The target is a DnaA domain-containing protein from Kaistiaceae, named for the chromosomal replication initiator: MSESSRQLPLSLPHSAAMTREDFIVGRANQSAVALVDRYPDWPNPVALLVGPVGSGKTHLGQIWKAAAGASEIAARDLATAGLDELVGSGPVLVEDLHEEGVSQSALFHLLNLVRERRVSALLTSRVPLQALDFGLADLASRLRATVPAELSEPDDDLLALVVVKLFADRQLAVDPAVVDFISRRMERSLGAANRLVELLDHEALAAGRPITRQLAATVLSREAGDEPELPFDD

The starting design is an 85-residue minibinder: DDDDDEENKKKLISIFQALMSFLKKEIEKLKNDDDDDDDEEEIIFYKLIAAQVVFIFKKYYESGNYKAGYVFLSFLFKYVKAYAQ

Folding the sequences together gives this model.
Amino acid sequence: MSESSRQLPLSLPHSAAMTREDFIVGRANQSAVALVDRYPDWPNPVALLVGPVGSGKTHLGQIWKAAAGASEIAARDLATAGLDELVGSGPVLVEDLHEEGVSQSALFHLLNLVRERRVSALLTSRVPLQALDFGLADLASRLRATVPAELSEPDDDLLALVVVKLFADRQLAVDPAVVDFISRRMERSLGAANRLVELLDHEALAAGRPITRQLAATVLSREAGDEPELPFDD
Amino acid sequence: DDDDDEENKKKLISIFQALMSFLKKEIEKLKNDDDDDDDEEEIIFYKLIAAQVVFIFKKYYESGNYKAGYVFLSFLFKYVKAYAQ
Repeated sequence: MSESSRQLPLSLPHSAAMTREDFIVGRANQSAVALVDRYPDWPNPVALLVGPVGSGKTHLGQIWKAAAGASEIAARDLATAGLDELVGSGPVLVEDLHEEGVSQSALFHLLNLVRERRVSALLTSRVPLQALDFGLADLASRLRATVPAELSEPDDDLLALVVVKLFADRQLAVDPAVVDFISRRMERSLGAANRLVELLDHEALAAGRPITRQLAATVLSREAGDEPELPFDD
Repeated sequence: DDDDDEENKKKLISIFQALMSFLKKEIEKLKNDDDDDDDEEEIIFYKLIAAQVVFIFKKYYESGNYKAGYVFLSFLFKYVKAYAQ
């Protein structure tokens, strides 16, 4: 091929694959996956997902939203929302209770509407309820009654599974030793895994070469900072 | 080529059967000792993993991508073994 054989990968929305079957189950997310899988058979119509950045909390929330036909709102926007209209459309995903500026009275009103209309709500937070200071006692009591489910930071083995799945989705053959190398050195987040695999696919395609340990090391070096360790042309 | 595909197909079937057998044994162990709330949560986990194993096997067996399926189940088996400790 010509010297201009560097190509951009097709801009396909593989990151939009939010099916439950594509979500990799592991120790870090098992209770959260079980909660989502049990819907609508919940002991309380309101459930709470708790997990740090990169745990897959948002991805799992989107899986539930699609399955429930739910609407979505950020918790900080509740005070300015038409809550009757929101709940009237069905189940509701309320994102990020941990953020500043969340109206406790609006949240309490939402929870009352959810109960009255007999619909479900999924709430999310980066921190447990115990770390949130709810001054409104009726709200705090209502939230303690929710069904909580936790996601934690992915471990090396879960990251390896996710990386394998992402390569397989792109029909890329990658040596297991390279997967192990990547999973031990990458940022501990599921979003980082998706970005890394996308970069490796793009770089390998542009160079017309397979994904090797050397290529992975180069890409990982760039992702860790501005330390590109590209080999000299020899 | 056809020999490589047939070998990878056998590997995929073999690891699928081994992993499902392992999960069945782990669930049976927990049912025999299920006086504990932790045991019930562990059973749910193994059932979630088993469903995942069936999905992966079906996807890669039906698509003919046997090598990818084998690699995927191999990593999953390693993960589950570490968890069972």

The site has two parts. The binder's second helix lies mainly along the target's Glu21 to Ala34, where hydrophobic Ile24 and Val25 sit among charged neighbors. Its third helix covers a patch around the target's Leu161 and Val164, bordered by Asp157 and Asp180. All structures and effects on binding here are computational predictions, not measurements. Each step mutates the parent, meaning the best binder so far.

## Step 1: Leu48Arg and Leu76Phe

This pair is disfavored by the calculation. In the second helix, Leu48 rests against the target's Val25, Val33 and Ala34. Arginine gives up both valines and forms a salt bridge with target Asp37, but also approaches the positive Arg20. Position 76 touches target Leu161 either way, so arginine seems the likelier culprit.

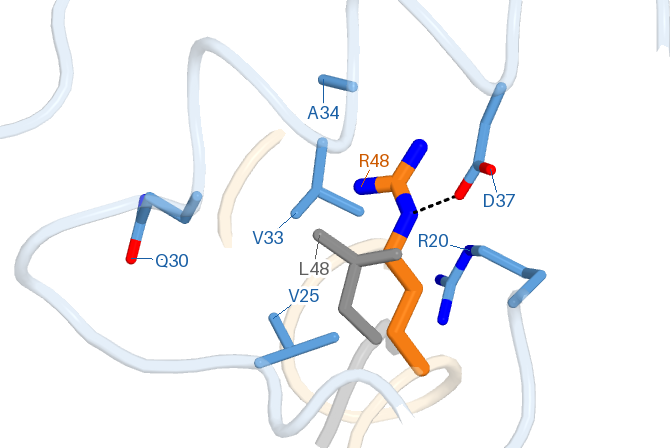
Leu48Arg near Arg20, Val25 and Asp37, with the old side chain gray, the new one orange and target residues blue. Dashes in these pictures mark polar contacts in a single prediction; the discussion ignores those that don't recur across predictions.

## Step 2: Phe55His and Ala82Lys

These mutations come out ahead in the prediction and are carried forward. Histidine keeps phenylalanine's contact with target Glu21 and adds hydrogen bonds to that residue's backbone and to Asp22. In the third helix, Lys82 forms a salt bridge with target Asp157, where alanine had no steady partner. Both plausibly suit the site's acidic edges, though their contributions cannot be separated.

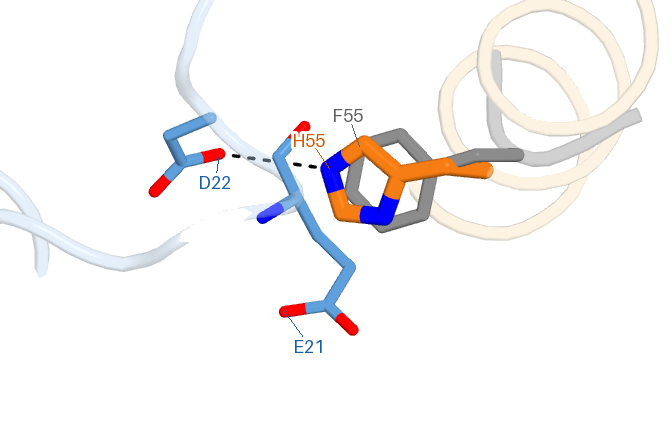
Phe55His beside target Glu21 and Asp22.

## Step 3: Gln52Arg

The calculation disfavors this mutation. Gln52, in the second helix, lies against target Ile24 and Val25 and hydrogen bonds to the Val25 backbone. Arginine bonds instead to the backbone of target Arg20 and Phe23 and pairs with Asp37, while the binder's His55 loses its backbone bond. The new links apparently fail to replace the original arrangement.

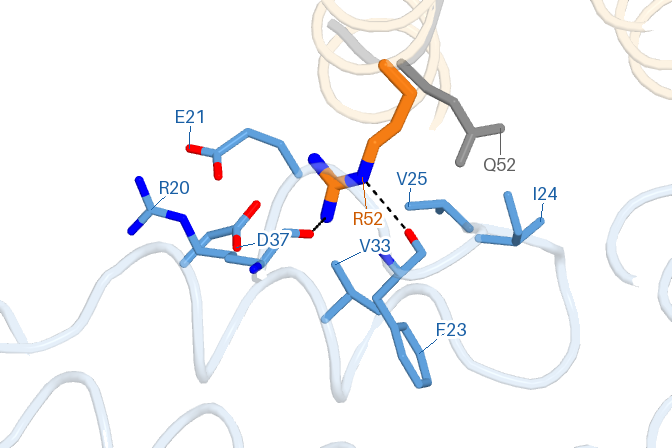
Gln52Arg among target Arg20, Phe23, Val25 and Asp37.

## Step 4: Ile44Leu

The prediction is essentially unchanged, so the parent stays. Ile44 only grazes target Ala34, and leucine makes fuller contact, perhaps over too small an area to matter.

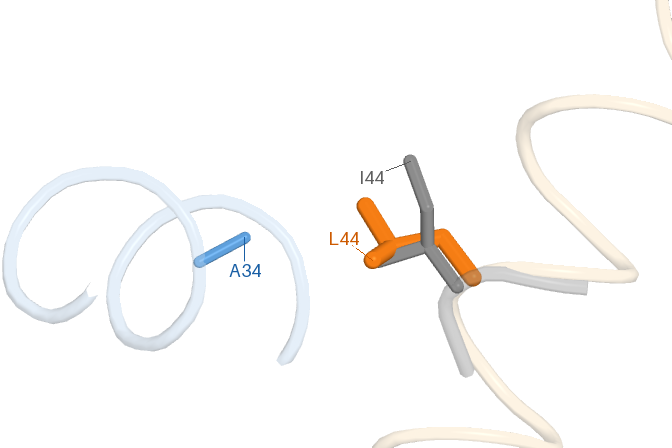
Ile44Leu next to target Ala34.

## Step 5: Phe72Trp and Tyr79Val

These third-helix mutations finish level with the parent. Tryptophan keeps phenylalanine's place among target Ile24, Leu161, Val164 and Lys165, adding a hydrogen bond to the Leu161 backbone. Valine retains target Asp157 but loses tyrosine's other contacts, including a bond to the Arg27 backbone. The effects may cancel, or both may be small.

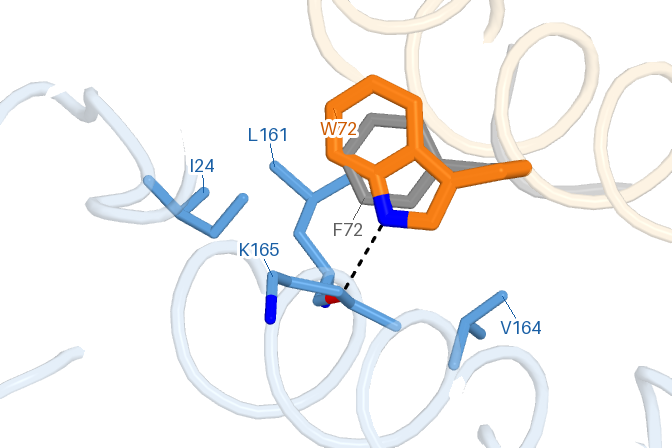
Phe72Trp with target Ile24, Leu161, Val164 and Lys165.

## Step 6: Phe45His and Asn65Ile

This variant comes out behind in the prediction. Phe45 lies across target Gly26, Arg27 and Gln30; histidine leaves Gly26 and hydrogen bonds to Gln30. In a binder loop, Ile65 settles against target Gln171, which asparagine only brushed. The binder's Val71 also loses target Val164. Lost packing may explain the result, but neither mutation can be singled out.

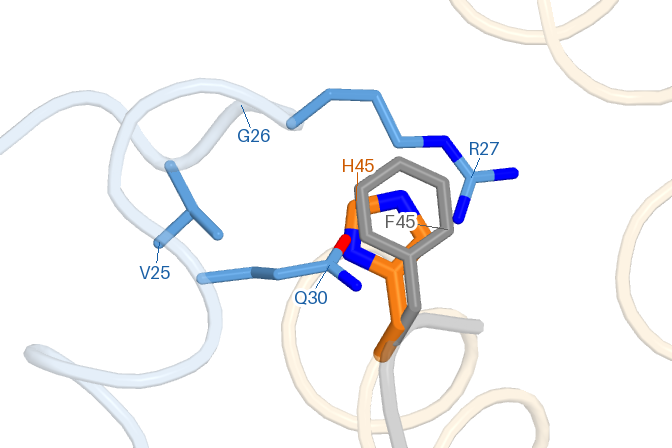
Phe45His near target Gly26, Arg27 and Gln30.

## Step 7: Phe45Glu and His55Arg

The calculation strongly disfavors this pair. Glu45 gains a salt bridge to target Arg27, but the binder's Glu42 loses its own. Arg55 drops histidine's hydrogen bonds to target Glu21 and Asp22 and sits near the positive Arg20, while the binder's Lys59 loses its bridge to Asp22. The added charges seem to disrupt a polar network already in place.

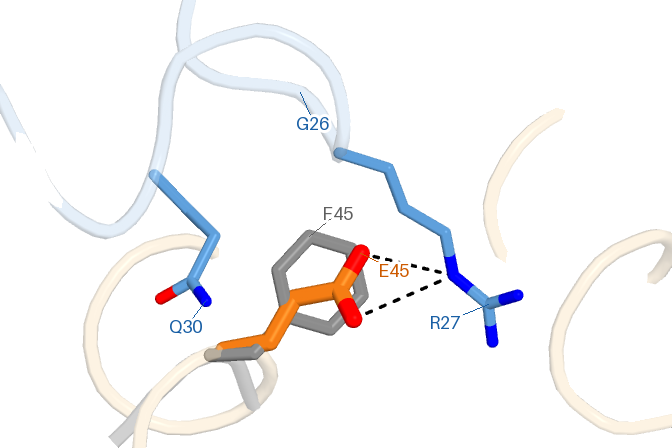
Phe45Glu with target Gly26, Arg27 and Gln30.

## Step 8: Phe75Tyr and Tyr83Ser

Here the calculation shows no clear preference. In the third helix, Tyr75 keeps phenylalanine's contacts and adds hydrogen bonds to target Asp180 and the Pro176 backbone. Ser83 still touches target Arg27 and now hydrogen bonds to it. Extra hydrogen bonds often bring little, since polar groups must give up water to form them.

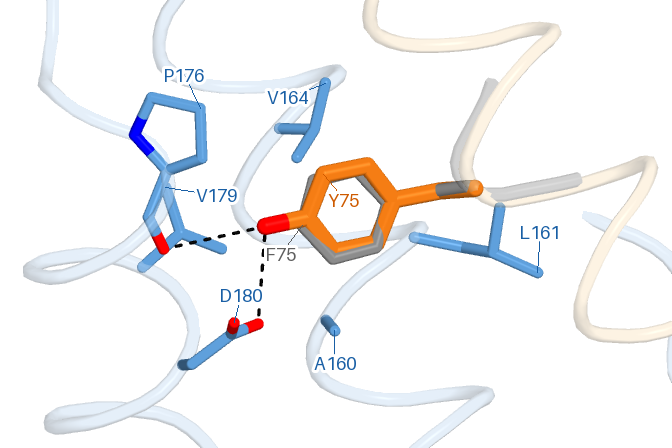
Phe75Tyr beside target Val164, Pro176 and Asp180.

## Step 9: Phe45Leu and Phe75Tyr

Together these fall behind the parent in the prediction. Leucine reaches the same target residues as Phe45, and Tyr75 again bonds to target Pro176 and Asp180. Elsewhere, the binder's Gln52 and Val71 lose packing against target Val25 and Val164, respectively, and its Tyr79 loses a backbone hydrogen bond. The cost may lie in these indirect shifts.

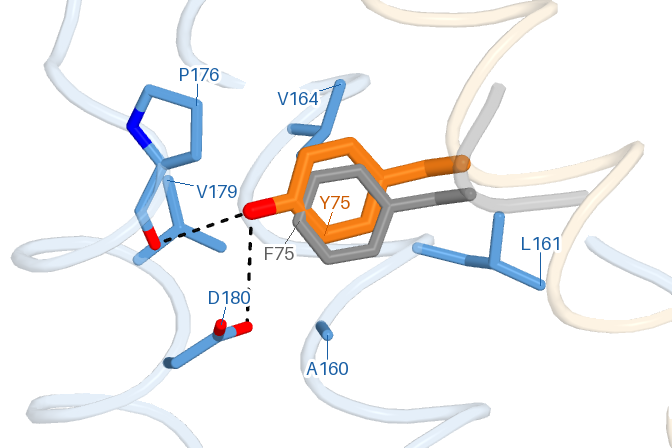
Phe75Tyr among target Ala160, Pro176, Val179 and Asp180.

## Step 10: Phe75Leu

This mutation is favored by the calculation and joins the parent. Phenylalanine contacts target Ala160, Val164, Pro176, Val179 and Asp180, whereas leucine only skims Ala160, Leu161 and Val164. The contacts do not explain the gain, although a smaller hydrophobic side chain might let the third helix sit more comfortably.

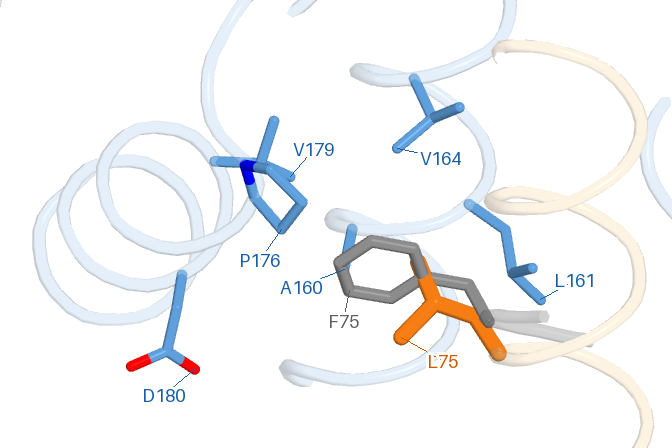
Phe75Leu with target Ala160, Leu161, Val164 and Pro176.

## Step 11: Ile56Met and Tyr79Asn

The pair comes out ahead in the prediction, giving a new parent. Ile56 has no lasting target contact, but methionine reaches from the second helix to target Lys165. Asn79 stays against target Asp157 while releasing Gly26 and Arg27, and the binder's Phe45 picks up target Val25. Longer reach at 56, less bulk at 79, or both could be responsible.

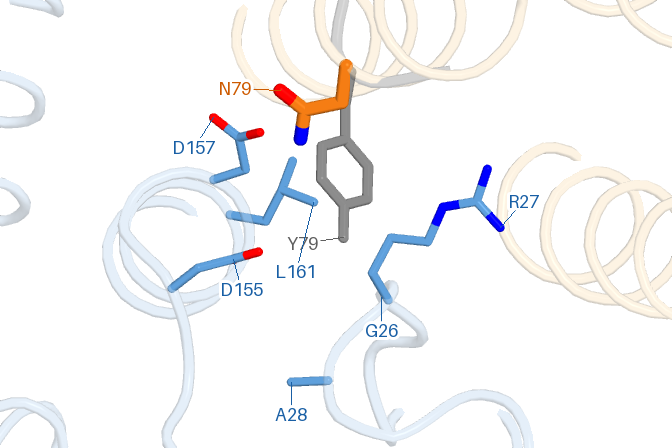
Tyr79Asn near target Gly26, Arg27 and Asp157.

## Step 12: Leu48Met and Val71Leu

The calculation rates this variant about even with the parent. Met48 keeps target Val25, Val33 and Ala34 and adds Gln30. Leu71, in the third helix, meets target Val164 and Pro176 just as valine does. Both swaps preserve hydrophobic contact, which probably explains the tolerance.

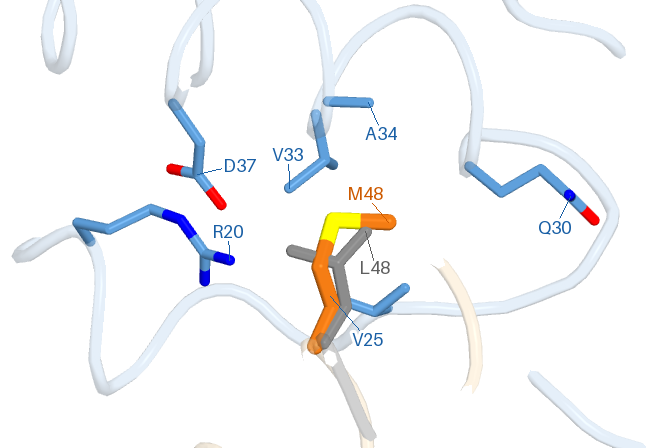
Leu48Met among target Val25, Gln30, Val33 and Ala34.

## Step 13: Ile44Thr and Ala68Ser

These mutations leave the prediction about where it was. Position 44 stays in glancing contact with target Ala34. Ser68, like alanine, lightly touches target Val164 and Ala168, and also brushes Leu172. Both positions appear peripheral enough to accept a small polar group.

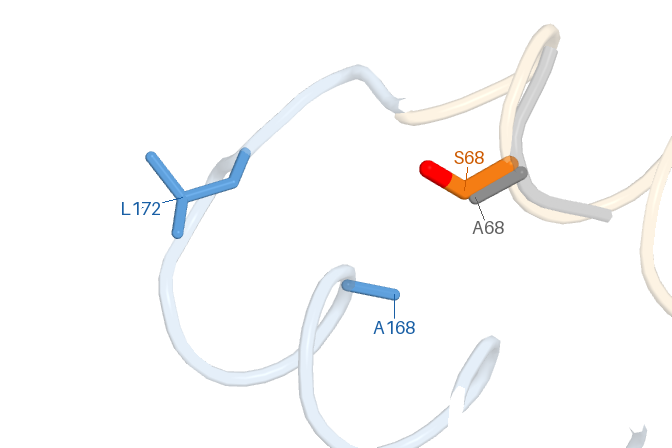
Ala68Ser beside target Ala168 and Leu172.

## Step 14: Leu75Pro and Tyr83Phe

This combination is disfavored by the calculation. Position 75 shifts from target Ala160 to Leu161, and the binder's Val71 loses target Val164 and Pro176. Phe83 keeps tyrosine's contact with target Arg27. Proline lacks the backbone hydrogen that helices rely on, so distortion of the third helix is a reasonable suspicion.

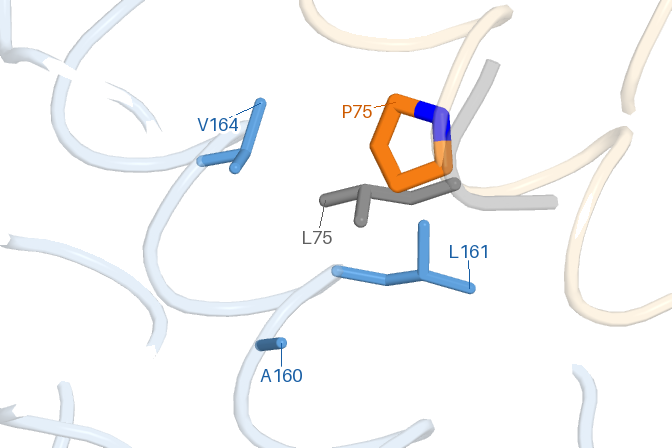
Leu75Pro near target Ala160, Leu161 and Val164.

## Step 15: Leu48Met

Alone, this mutation is neither favored nor disfavored. Methionine again adds target Gln30 to leucine's contacts, and the binder's Asn79 gains a hydrogen bond to the backbone of target Asp157. The two hydrophobic side chains look interchangeable here, and leucine stays.

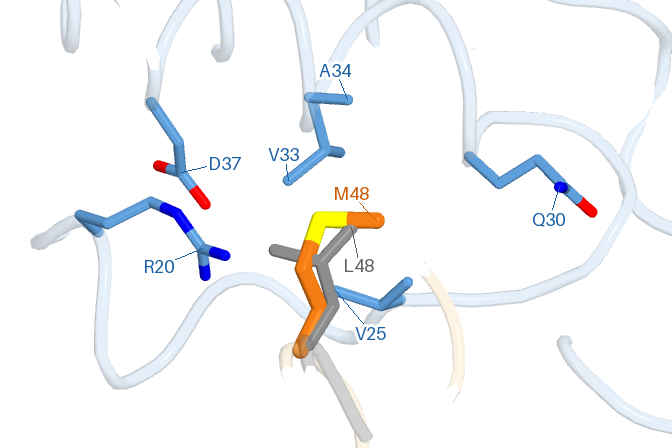
Leu48Met with target Val25, Gln30 and Ala34.

## Step 16: Leu48Met and Tyr83Asp

The prediction puts this pair on a par with the parent. Met48 behaves as before, while Asp83 replaces tyrosine's packing against target Arg27 with a salt bridge. Since methionine alone changes little, the charge pair seems worth about as much as the ring contact.

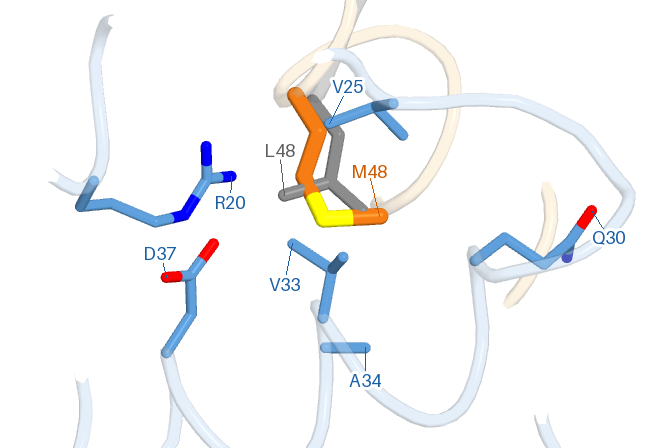
Leu48Met beside target Val25, Val33 and Ala34.

## Step 17: Asn32Lys and Tyr83Asp

The calculation again finds little difference. Position 32, in the binder's first helix, has no stable target contact with either side chain. Asp83 pairs with target Arg27 once more, while the binder's Phe45 slips away from target Val25.

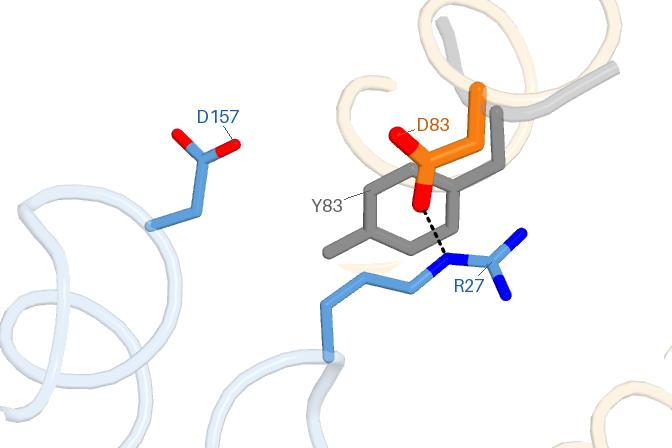
Tyr83Asp with target Arg27 and Asp157.

## Step 18: Phe45Ser and Tyr83Gln

This variant comes out roughly level in the prediction and is not kept. Serine trades phenylalanine's broad contact with target Val25, Gly26, Arg27 and Gln30 for a hydrogen bond to Gln30. Gln83 scarcely reaches target Arg27, and the binder's Glu42 loses its salt bridge there. The binder's Leu48 gains target Gln30, but the contacts do not readily explain why so much loss is tolerated.

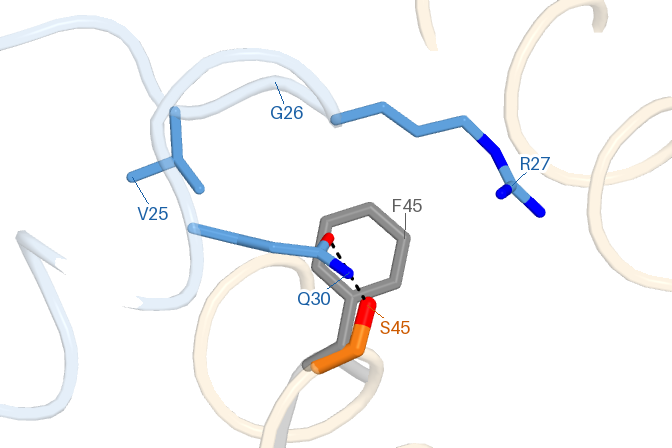
Phe45Ser near target Val25, Gly26, Arg27 and Gln30.

## The resulting design

The best design is the parent made in step 11, which comes out far ahead of the start and has a confidently predicted interface. It carries Phe55His, Ile56Met, Phe75Leu, Tyr79Asn and Ala82Lys.

Its sequence is: DDDDDEENKKKLISIFQALMSFLKKEIEKLKNDDDDDDDEEEIIFYKLIAAQVVHMFKKYYESGNYKAGYVFLSLLFKNVKKYAQ

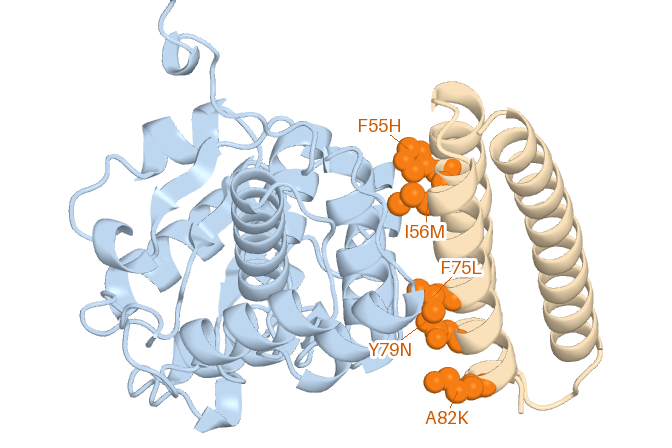
The final complex, with the target pale blue, the binder pale orange and side chains that differ from the start as orange spheres.

## What this target wants

The predictions favor a hydrophobic center with well-placed polar partners around it. The binder's Leu48 covers target Val25, Val33 and Ala34, and methionine serves equally well. Its Val71, Phe72 and Leu76 cover the target surface formed by Ile24, Leu161, Val164 and Pro176. At binder position 75, leucine is preferred to phenylalanine, the only gain traced to a single mutation.

Among the binder's polar residues, the favored arrangement has Gln52 bonding to the target backbone, His55 engaging target Glu21 and Asp22, Lys59 bridging to target Asp22 and Asp169, and Lys82 pairing with target Asp157. His55 and Lys82 are favored as a pair, as are the long, nonpolar Met56 and the compact Asn79. Binder positions 44, 68 and 83 appear permissive, while the evidence at 45 is mixed.

The calculations argue against arginine at binder position 52. With less certainty, because other mutations came along, they also discourage proline at 75 and arginine at 48 or 55, close to target Arg20. Extra salt bridges and hydrogen bonds do not reliably improve predicted binding, especially when they displace existing contacts.